The target is a hydrogenase maturation protease from Streptomyces: MPTRTRIAVIGVGNEFRRDDGVALAVLARLRERAADRPLPTGTVLATCDGDPARLIGSWEGADLAVVVDAAHAHPVRPGRVHRLALDADALDRPRTTSSHGLGLGEAVELARVLGRLPRCLVVYAVEGADSAWGTGLSPSVEAVVEPLAESVEEEIVRHRSAVARAGEE

The starting design is a 75-residue minibinder: DERLTLEEFREYLLELRFYAERVFGGALRGDLRVDRRYERKFRRVVRRYARRYGELARQVGAVVYRFFRDYYAAQ

This is the structural model for those sequences.
Amino acid sequence: MPTRTRIAVIGVGNEFRRDDGVALAVLARLRERAADRPLPTGTVLATCDGDPARLIGSWEGADLAVVVDAAHAHPVRPGRVHRLALDADALDRPRTTSSHGLGLGEAVELARVLGRLPRCLVVYAVEGADSAWGTGLSPSVEAVVEPLAESVEEEIVRHRSAVARAGEE
Amino acid sequence: DERLTLEEFREYLLELRFYAERVFGGALRGDLRVDRRYERKFRRVVRRYARRYGELARQVGAVVYRFFRDYYAAQ
């Protein structure tokens, strides 16, 4: 069966804002792991600063887009990870505001207006403790980088298994 | 109406963002104010893009405007 699945893994963040760099750390870890165990053909890893046009450009045409982003919550539980799955057909409007200007929720709304949503969108949002100027992650946020990289890999495997099963019918 | 390319969308968004930030961004903490001069400029940008892209451009403009209004209202 030919491999026509396109998968985008997108890290949204700013490495110079402490825990707002968590997604970039996750993508860096994914790249390191891929040196030993390559990601499936058709998988693209990208980082961006959260600009909606860049984000839409990164996921447009994908069968699966996995976005990793930092979240702001009150009260905050640093290192807590939220997983949200957003289908084009079963879209419930997410009111999770991101930490910067136009956020991920707005990018999704704009992509819907433009007709440029991916087929499937999964968001992993990591609660951060510290977004001051500076590099490095707080200990509780750093601790989730490896498990989250594993979760992203599992997401990709689950998607490919589901697509392969559908194609056999 | 004509579909916006992603390059055209990026240019439109940058212009909208520039004016939307200035519509609300002069507020003191807890005092949301609308700068009418920048609001008119924002609307002018939307009208310019809507001449070519129609309702699509107006919908994009509405999302951007609402987002910045809500963002600064929450600060």
């Amino acid at each position: 069966m030919p491999t026509r699945t396109r998968i985008a893994v997108i890290g949204v963040g700013n490495e110079f804002r402490r825990d707002d760099g968590v997604a970039l750390a996750v993508l860096a870890r994914l790249r390191e792991r891929a040196a030993d165990r390559p990601l499936p053909t058709g998988t693209v890893l990208a980082t961006c600063d959260g600009d909606p046009a860049r984000l839409i450009g990164s996921w447009e045409g994908a069968d699966l887009a996995v976005v990793v982003d930092a979240a702001h919550a009150h009260p905050v539980r640093p290192g807590r990870v939220h997983r949200l799955a957003l289908d084009a057909d079963a879209l419930d409007r997410p009111r999770t505001t991101s930490s910067h200007g136009l956020g991920l929720g707005e990018a999704v709304e704009l992509a819907r207006v433009l007709g440029r949503l991916p087929r499937c969108l999964v968001v992993y949002a990591v609660e951060g403790a510290d977004s001051a100027w500076g590099t490095g992650l707080s200990p509780s946020v750093e601790a989730v980088v490896e498990p989250l990289a594993e979760s992203v890999e599992e997401e990709i495997v689950r998607h490919r298994s589901a697509v392969a099963r559908a194609g056999e019918e | 109406d004509e579909r916006l390319t992603l390059e055209e969308f990026r240019e439109y968004l940058l212009e909208l963002r520039f004016y939307a930030e200035r519509v609300f961004g002069g507020a003191l903490r807890g005092d949301l104010r609308v700068d009418r001069r920048y609001e008119r400029k924002f609307r002018r940008v939307v009208r310019r893009y809507a001449r070519r892209y129609g309702e699509l451009a107006r919908q994009v403009g509405a999302v951007v405007y609402r987002f910045f209004r809500d963002y600064y209202a929450a600060q």

The site is a mostly helical surface. Target residues P52, A53, I56, L110, V113 and L114 form a hydrophobic patch, bordered by charged residues including D51, E60, E106, E109 and R116. The binder meets it with helices 1 and 3 and its N-terminal loop. All structures and binding effects described here are computed, not measured in a laboratory. Each step alters the parent, the best design up to that point, and is compared with it.

## Step 1: V64A

Binder V64, in helix 3, has no lasting contact with the target. With alanine there, predicted affinity falls, and the complex cannot be modelled with confidence. Direct contacts do not explain this; valine may support the binder's own fold.

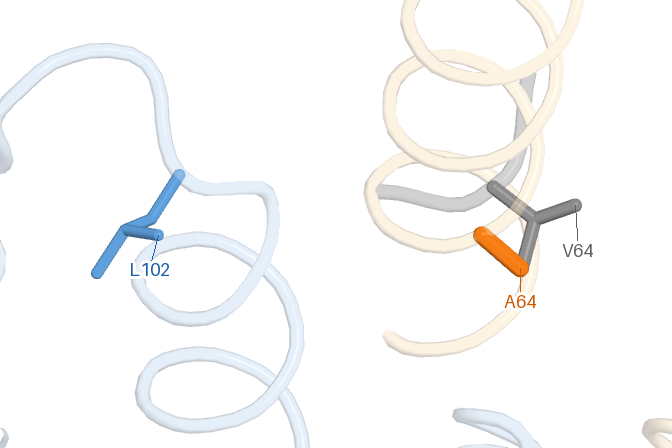
V64A near target L102, with the old side chain in gray, the new in orange and the target residue in blue. In every panel, a dashed line is a polar contact in that particular model; the description keeps to bonds found in a majority of the models.

## Step 2: D35A, V60I and F68L

Binder D35, in helix 2, does not engage the target. In helix 3, V60 rests against target L110 and F68 against target L102. The variant comes out far ahead in the prediction and becomes the parent.

I60 keeps the contact with L110, while A35 and L68 have no regular partner on the target. Binder F67 leaves target L102 and gains G105, and binder R17 now touches target P52 and forms a salt bridge with E106. The helices may have settled into a better fit, though no single change can be credited.

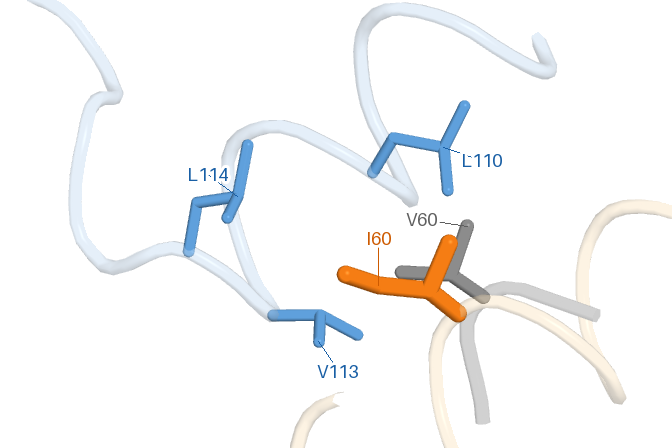
V60I beside target L110, V113 and L114.

## Step 3: F9I, Q59K and F67W

Binder F9, in helix 1, lies among target A53, I56, L110 and L114. In helix 3, Q59 touches target V113, and F67 covers target G105, E106 and E109. Together the changes are predicted to diminish binding, so the parent stays.

K59 still meets V113, and W67 reaches target R93 and hydrogen-bonds to E109. However, I9 retains only L114, and binder L6 and L13 lose target R116 and P52, respectively. Looser packing along helix 1 plausibly outweighs the gains.

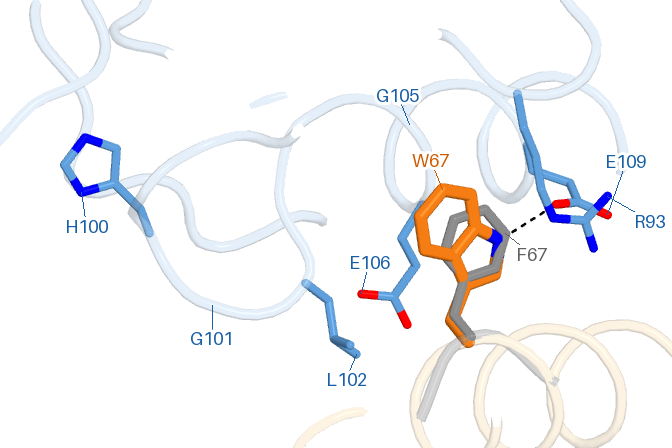
F67W with target residues including R93, G105, E106 and E109.

## Step 4: R17I

Binder R17, in helix 1, lies against target P52 and pairs with the carboxylate of E106. The modelled interaction gets much weaker with isoleucine. I17 touches target L102 instead, and binder F67 slides from target G105 and E109 toward G101 and L102. A hydrophobic contact seems a poor substitute for a positive charge near E106.

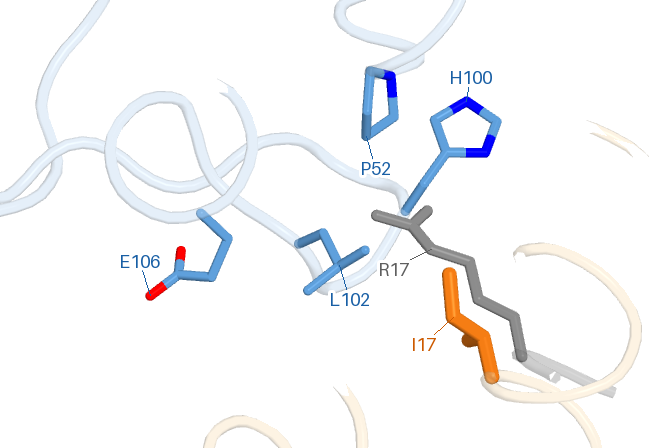
R17I with target P52, H100, L102 and E106.

## Step 5: L4W, R17Y and V64G

Binder L4, in the loop, makes a backbone hydrogen bond to target R116. R17 engages target P52 and E106, while V64 only grazes target E106 and L110. Predicted affinity falls sharply, and no reliable bound arrangement emerges. Losing the charge at 17 and placing a flexible glycine in a helix are both plausible causes, but the changes cannot be separated.

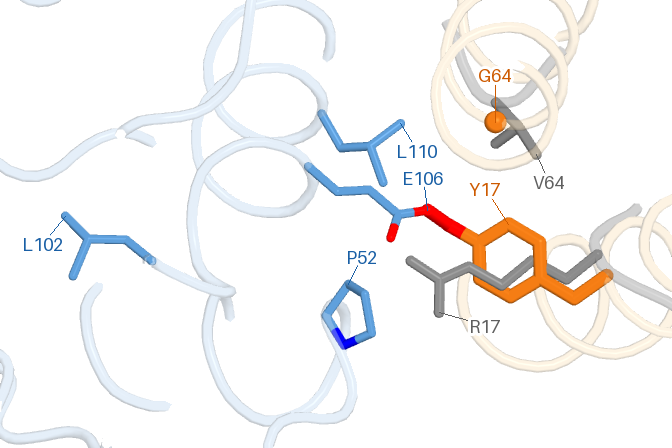
R17Y and V64G with target P52, L102, E106 and L110.

## Step 6: V63R

Binder V63, in helix 3, sits against target L110. The arginine variant comes out far behind in the prediction, and its placement on the target is uncertain. A long, charged side chain probably cannot be accommodated where a compact one meets the hydrophobic patch, even with acidic residues nearby.

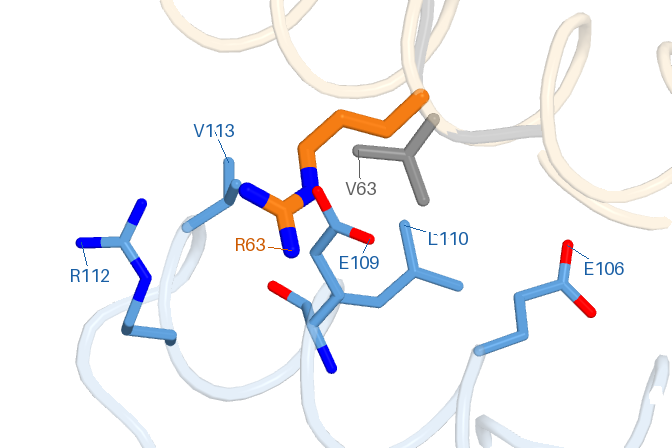
V63R, laid onto the parent's pose, with target E106, E109, L110, R112 and V113.

## Step 7: R17K, V34R and F67R

In the parent, R17 contacts target P52 and E106, V34 in helix 2 has no settled target contact, and F67 lies over target G105, E106 and E109. Predicted affinity is essentially unchanged, and the parent is kept.

K17 merely brushes target H100, and R34 stays out of the interface, but R67 forms salt bridges with both E106 and E109. These may make up for the one lost at position 17, which suggests that this acidic edge can take its positive partner from either helix.

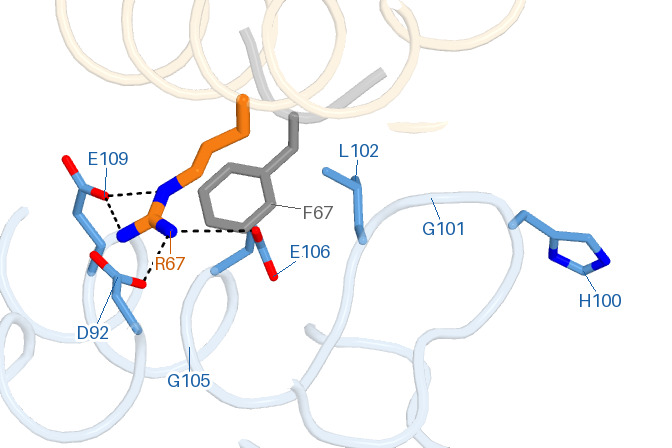
F67R with target residues including G105, E106 and E109.

## Step 8: L6F

Binder L6, early in helix 1, leans on target R116. Phenylalanine here is predicted to diminish binding greatly. F6 gives up R116 and only skims target A53 and G57, while binder L13 and R17 both lose target P52. New contacts form with target G101 and L102, but the larger, rigid ring appears to displace helix 1.

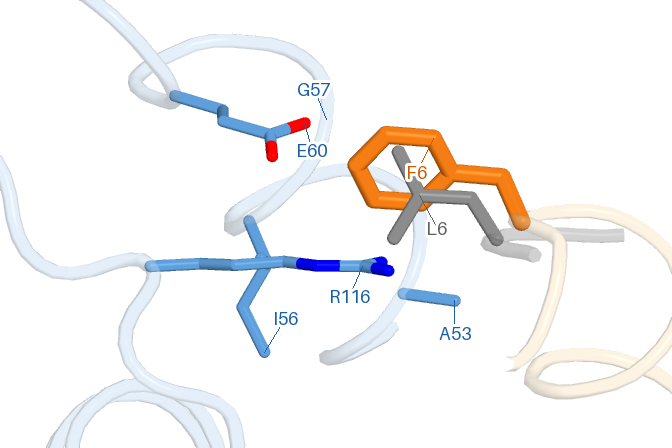
L6F with target A53, I56, G57, E60 and R116.

## Step 9: F9W, F67E and L68F

Binder F9 occupies the hydrophobic patch, F67 covers the acidic edge, and L68 has no persistent target contact. With these changes the modelled interaction gets much weaker.

F68 regains target L102, but W9 holds only target L114, and binder L6 and L13 again lose target R116 and P52. E67 places a negative charge against target E106. Poor fit at 9 and repulsion at 67 could both contribute.

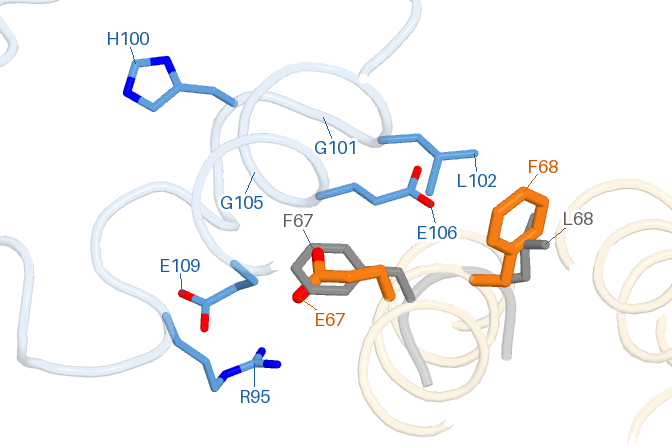
F67E and L68F with target residues including R95, L102, E106 and E109.

## Step 10: L6K, V64E and R66H

Binder L6 rests on target R116. In helix 3, V64 lightly touches target E106 and L110, and R66 just reaches target E109. This variant falls far behind in the prediction and yields no trustworthy model of the complex. Putting charges at two hydrophobic positions may disturb both interface and fold, although the share of each change is unknown.

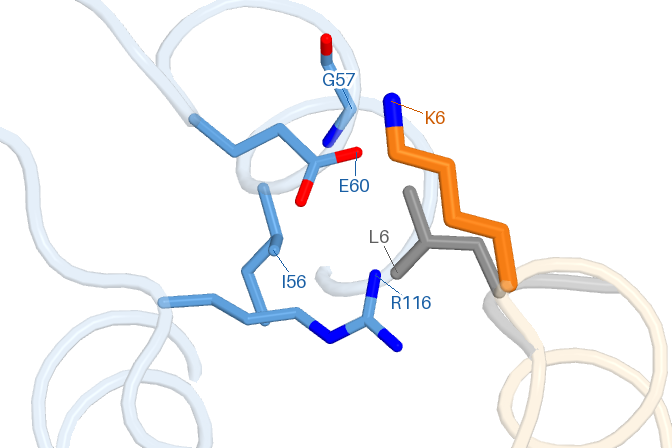
L6K, laid onto the parent's pose, with target I56, G57, E60 and R116.

## Step 11: R17F

An aromatic ring replaces the binder arginine that touches target P52 and pairs with E106. Predicted affinity falls steeply. F17 finds no lasting partner, and binder F67 loses target G105 and E109. As with isoleucine, the likely cost is removal of the salt bridge with nothing to replace it.

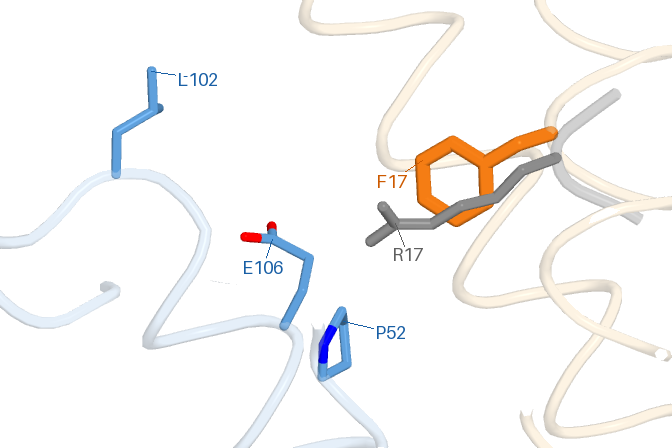
R17F with target P52, L102 and E106.

## Step 12: L13Y

Binder L13, in helix 1, contacts target P52 and L110. Tyrosine is predicted to boost binding, and this variant becomes the parent.

Y13 keeps both contacts and also reaches target E106, to which it hydrogen-bonds. Binder R10 now lies against target D51, while binder R17 leaves P52 and binder R3 comes near the like charge of target R116. Tyrosine seems to suit this boundary because its ring covers nonpolar surface while its hydroxyl can meet a carboxylate.

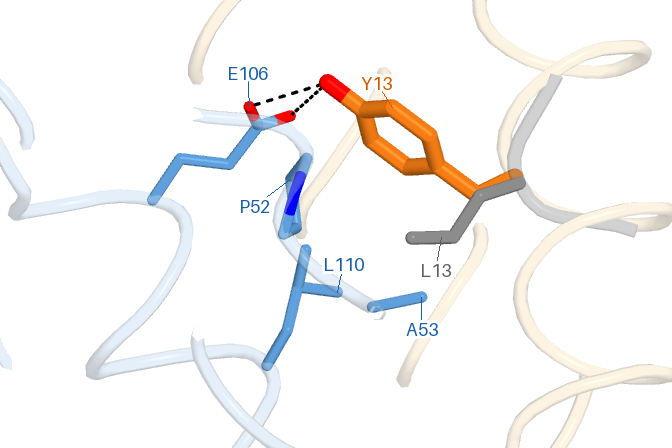
L13Y with target P52, A53, E106 and L110.

## Step 13: L4H

Binder L4 engages target R116 through a backbone hydrogen bond. With histidine, the modelled interaction gets weaker than that of the new parent. The hydrogen bond disappears, and binder L6 loses its contact with target I56. Although the bond involves the backbone, the leucine side chain may hold the loop in position to make it.

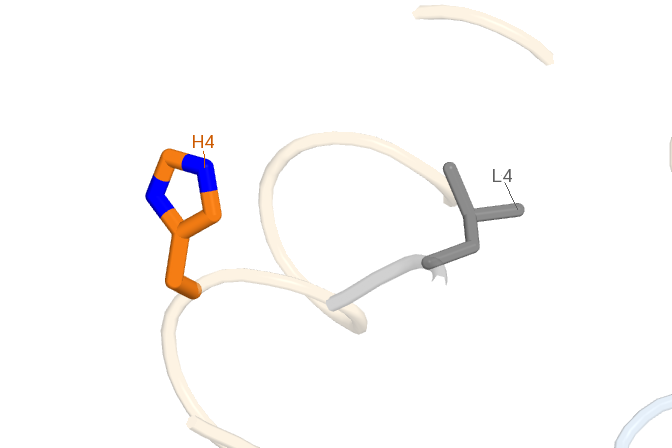
L4H, with the parent binder laid onto the variant's pose.

## Step 14: T5Y, F9W and Q59V

Binder T5, in the loop, grazes target R116. F9 nestles among target P52, A53, I56, L110 and L114, and Q59 touches target V113. Predicted affinity falls a long way, with no dependable binding geometry. Tryptophan may be too bulky at position 9, in keeping with step 9, but neither step tests it alone.

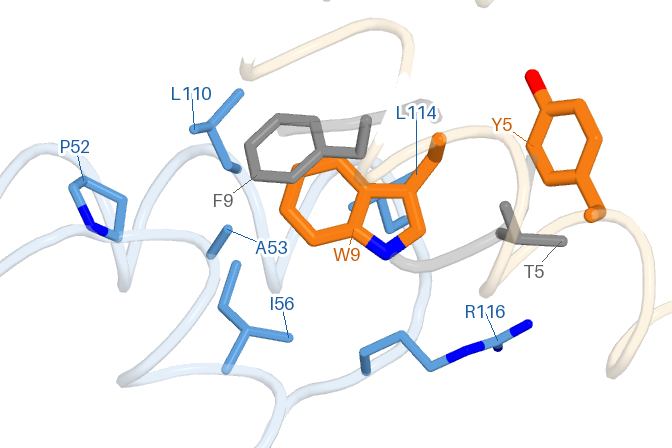
F9W and T5Y with target P52, A53, I56, L110, L114 and R116.

## Step 15: L4E

Glutamate replaces the binder leucine that makes the backbone hydrogen bond to target R116. The variant comes out behind in the prediction. Despite its complementary charge, E4 forms no stable pair with R116. The hydrogen bond is lost, as is the contact of binder L6 with target I56. Histidine has the same effects, which supports a role for leucine in shaping the loop.

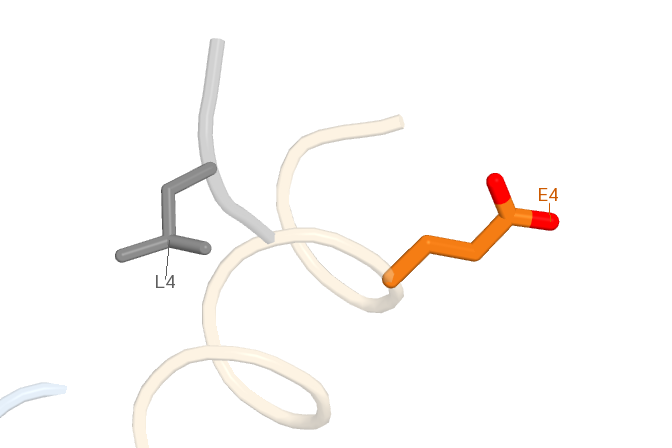
L4E, with the parent binder laid onto the variant's pose.

## What the target wants

The best design overall is that of step 12, carrying L13Y, D35A, V60I and F68L: DERLTLEEFREYYLELRFYAERVFGGALRGDLRVARRYERKFRRVVRRYARRYGELARQIGAVVYRFLRDYYAAQ

It comes out far ahead of the starting design in the prediction, and its interface is modelled with confidence.

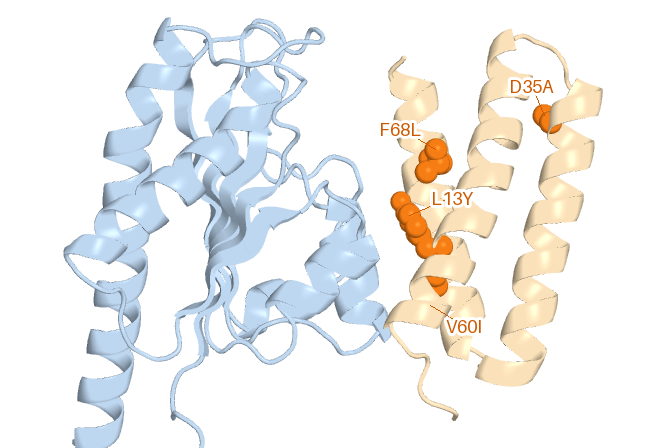
The whole final complex, with the target in pale blue, the binder in pale orange and the side chains that differ from the start as orange spheres.

The predictions favor closely fitted nonpolar side chains over the target's hydrophobic patch. Binder F9 is central, supported by L6 in helix 1 and by L56 and V63 in helix 3, where Q59 also touches target V113. Leucine is preferred at binder position 4, apparently to position the loop beside target R116. A35, I60 and L68 are favored as a group, with their separate contributions unresolved.

At the acidic edge, the predictions favor tyrosine at binder position 13, linking the patch to target E106, while F67 covers target G105, E106 and E109. Binder R10 pairs with target D51. A positive residue near E106 also appears useful, either R17 or perhaps arginine at 67. That evidence comes from designs with L13, however, and R17 is not among the main contacts of the final model.

The single changes to avoid are a hydrophobic residue at 17, phenylalanine at 6, arginine at 63, histidine or glutamate at 4, and alanine at 64, even though V64 hardly meets the target. Isoleucine or tryptophan at 9 and glutamate at 67 also look unfavorable, though they are seen only alongside other changes.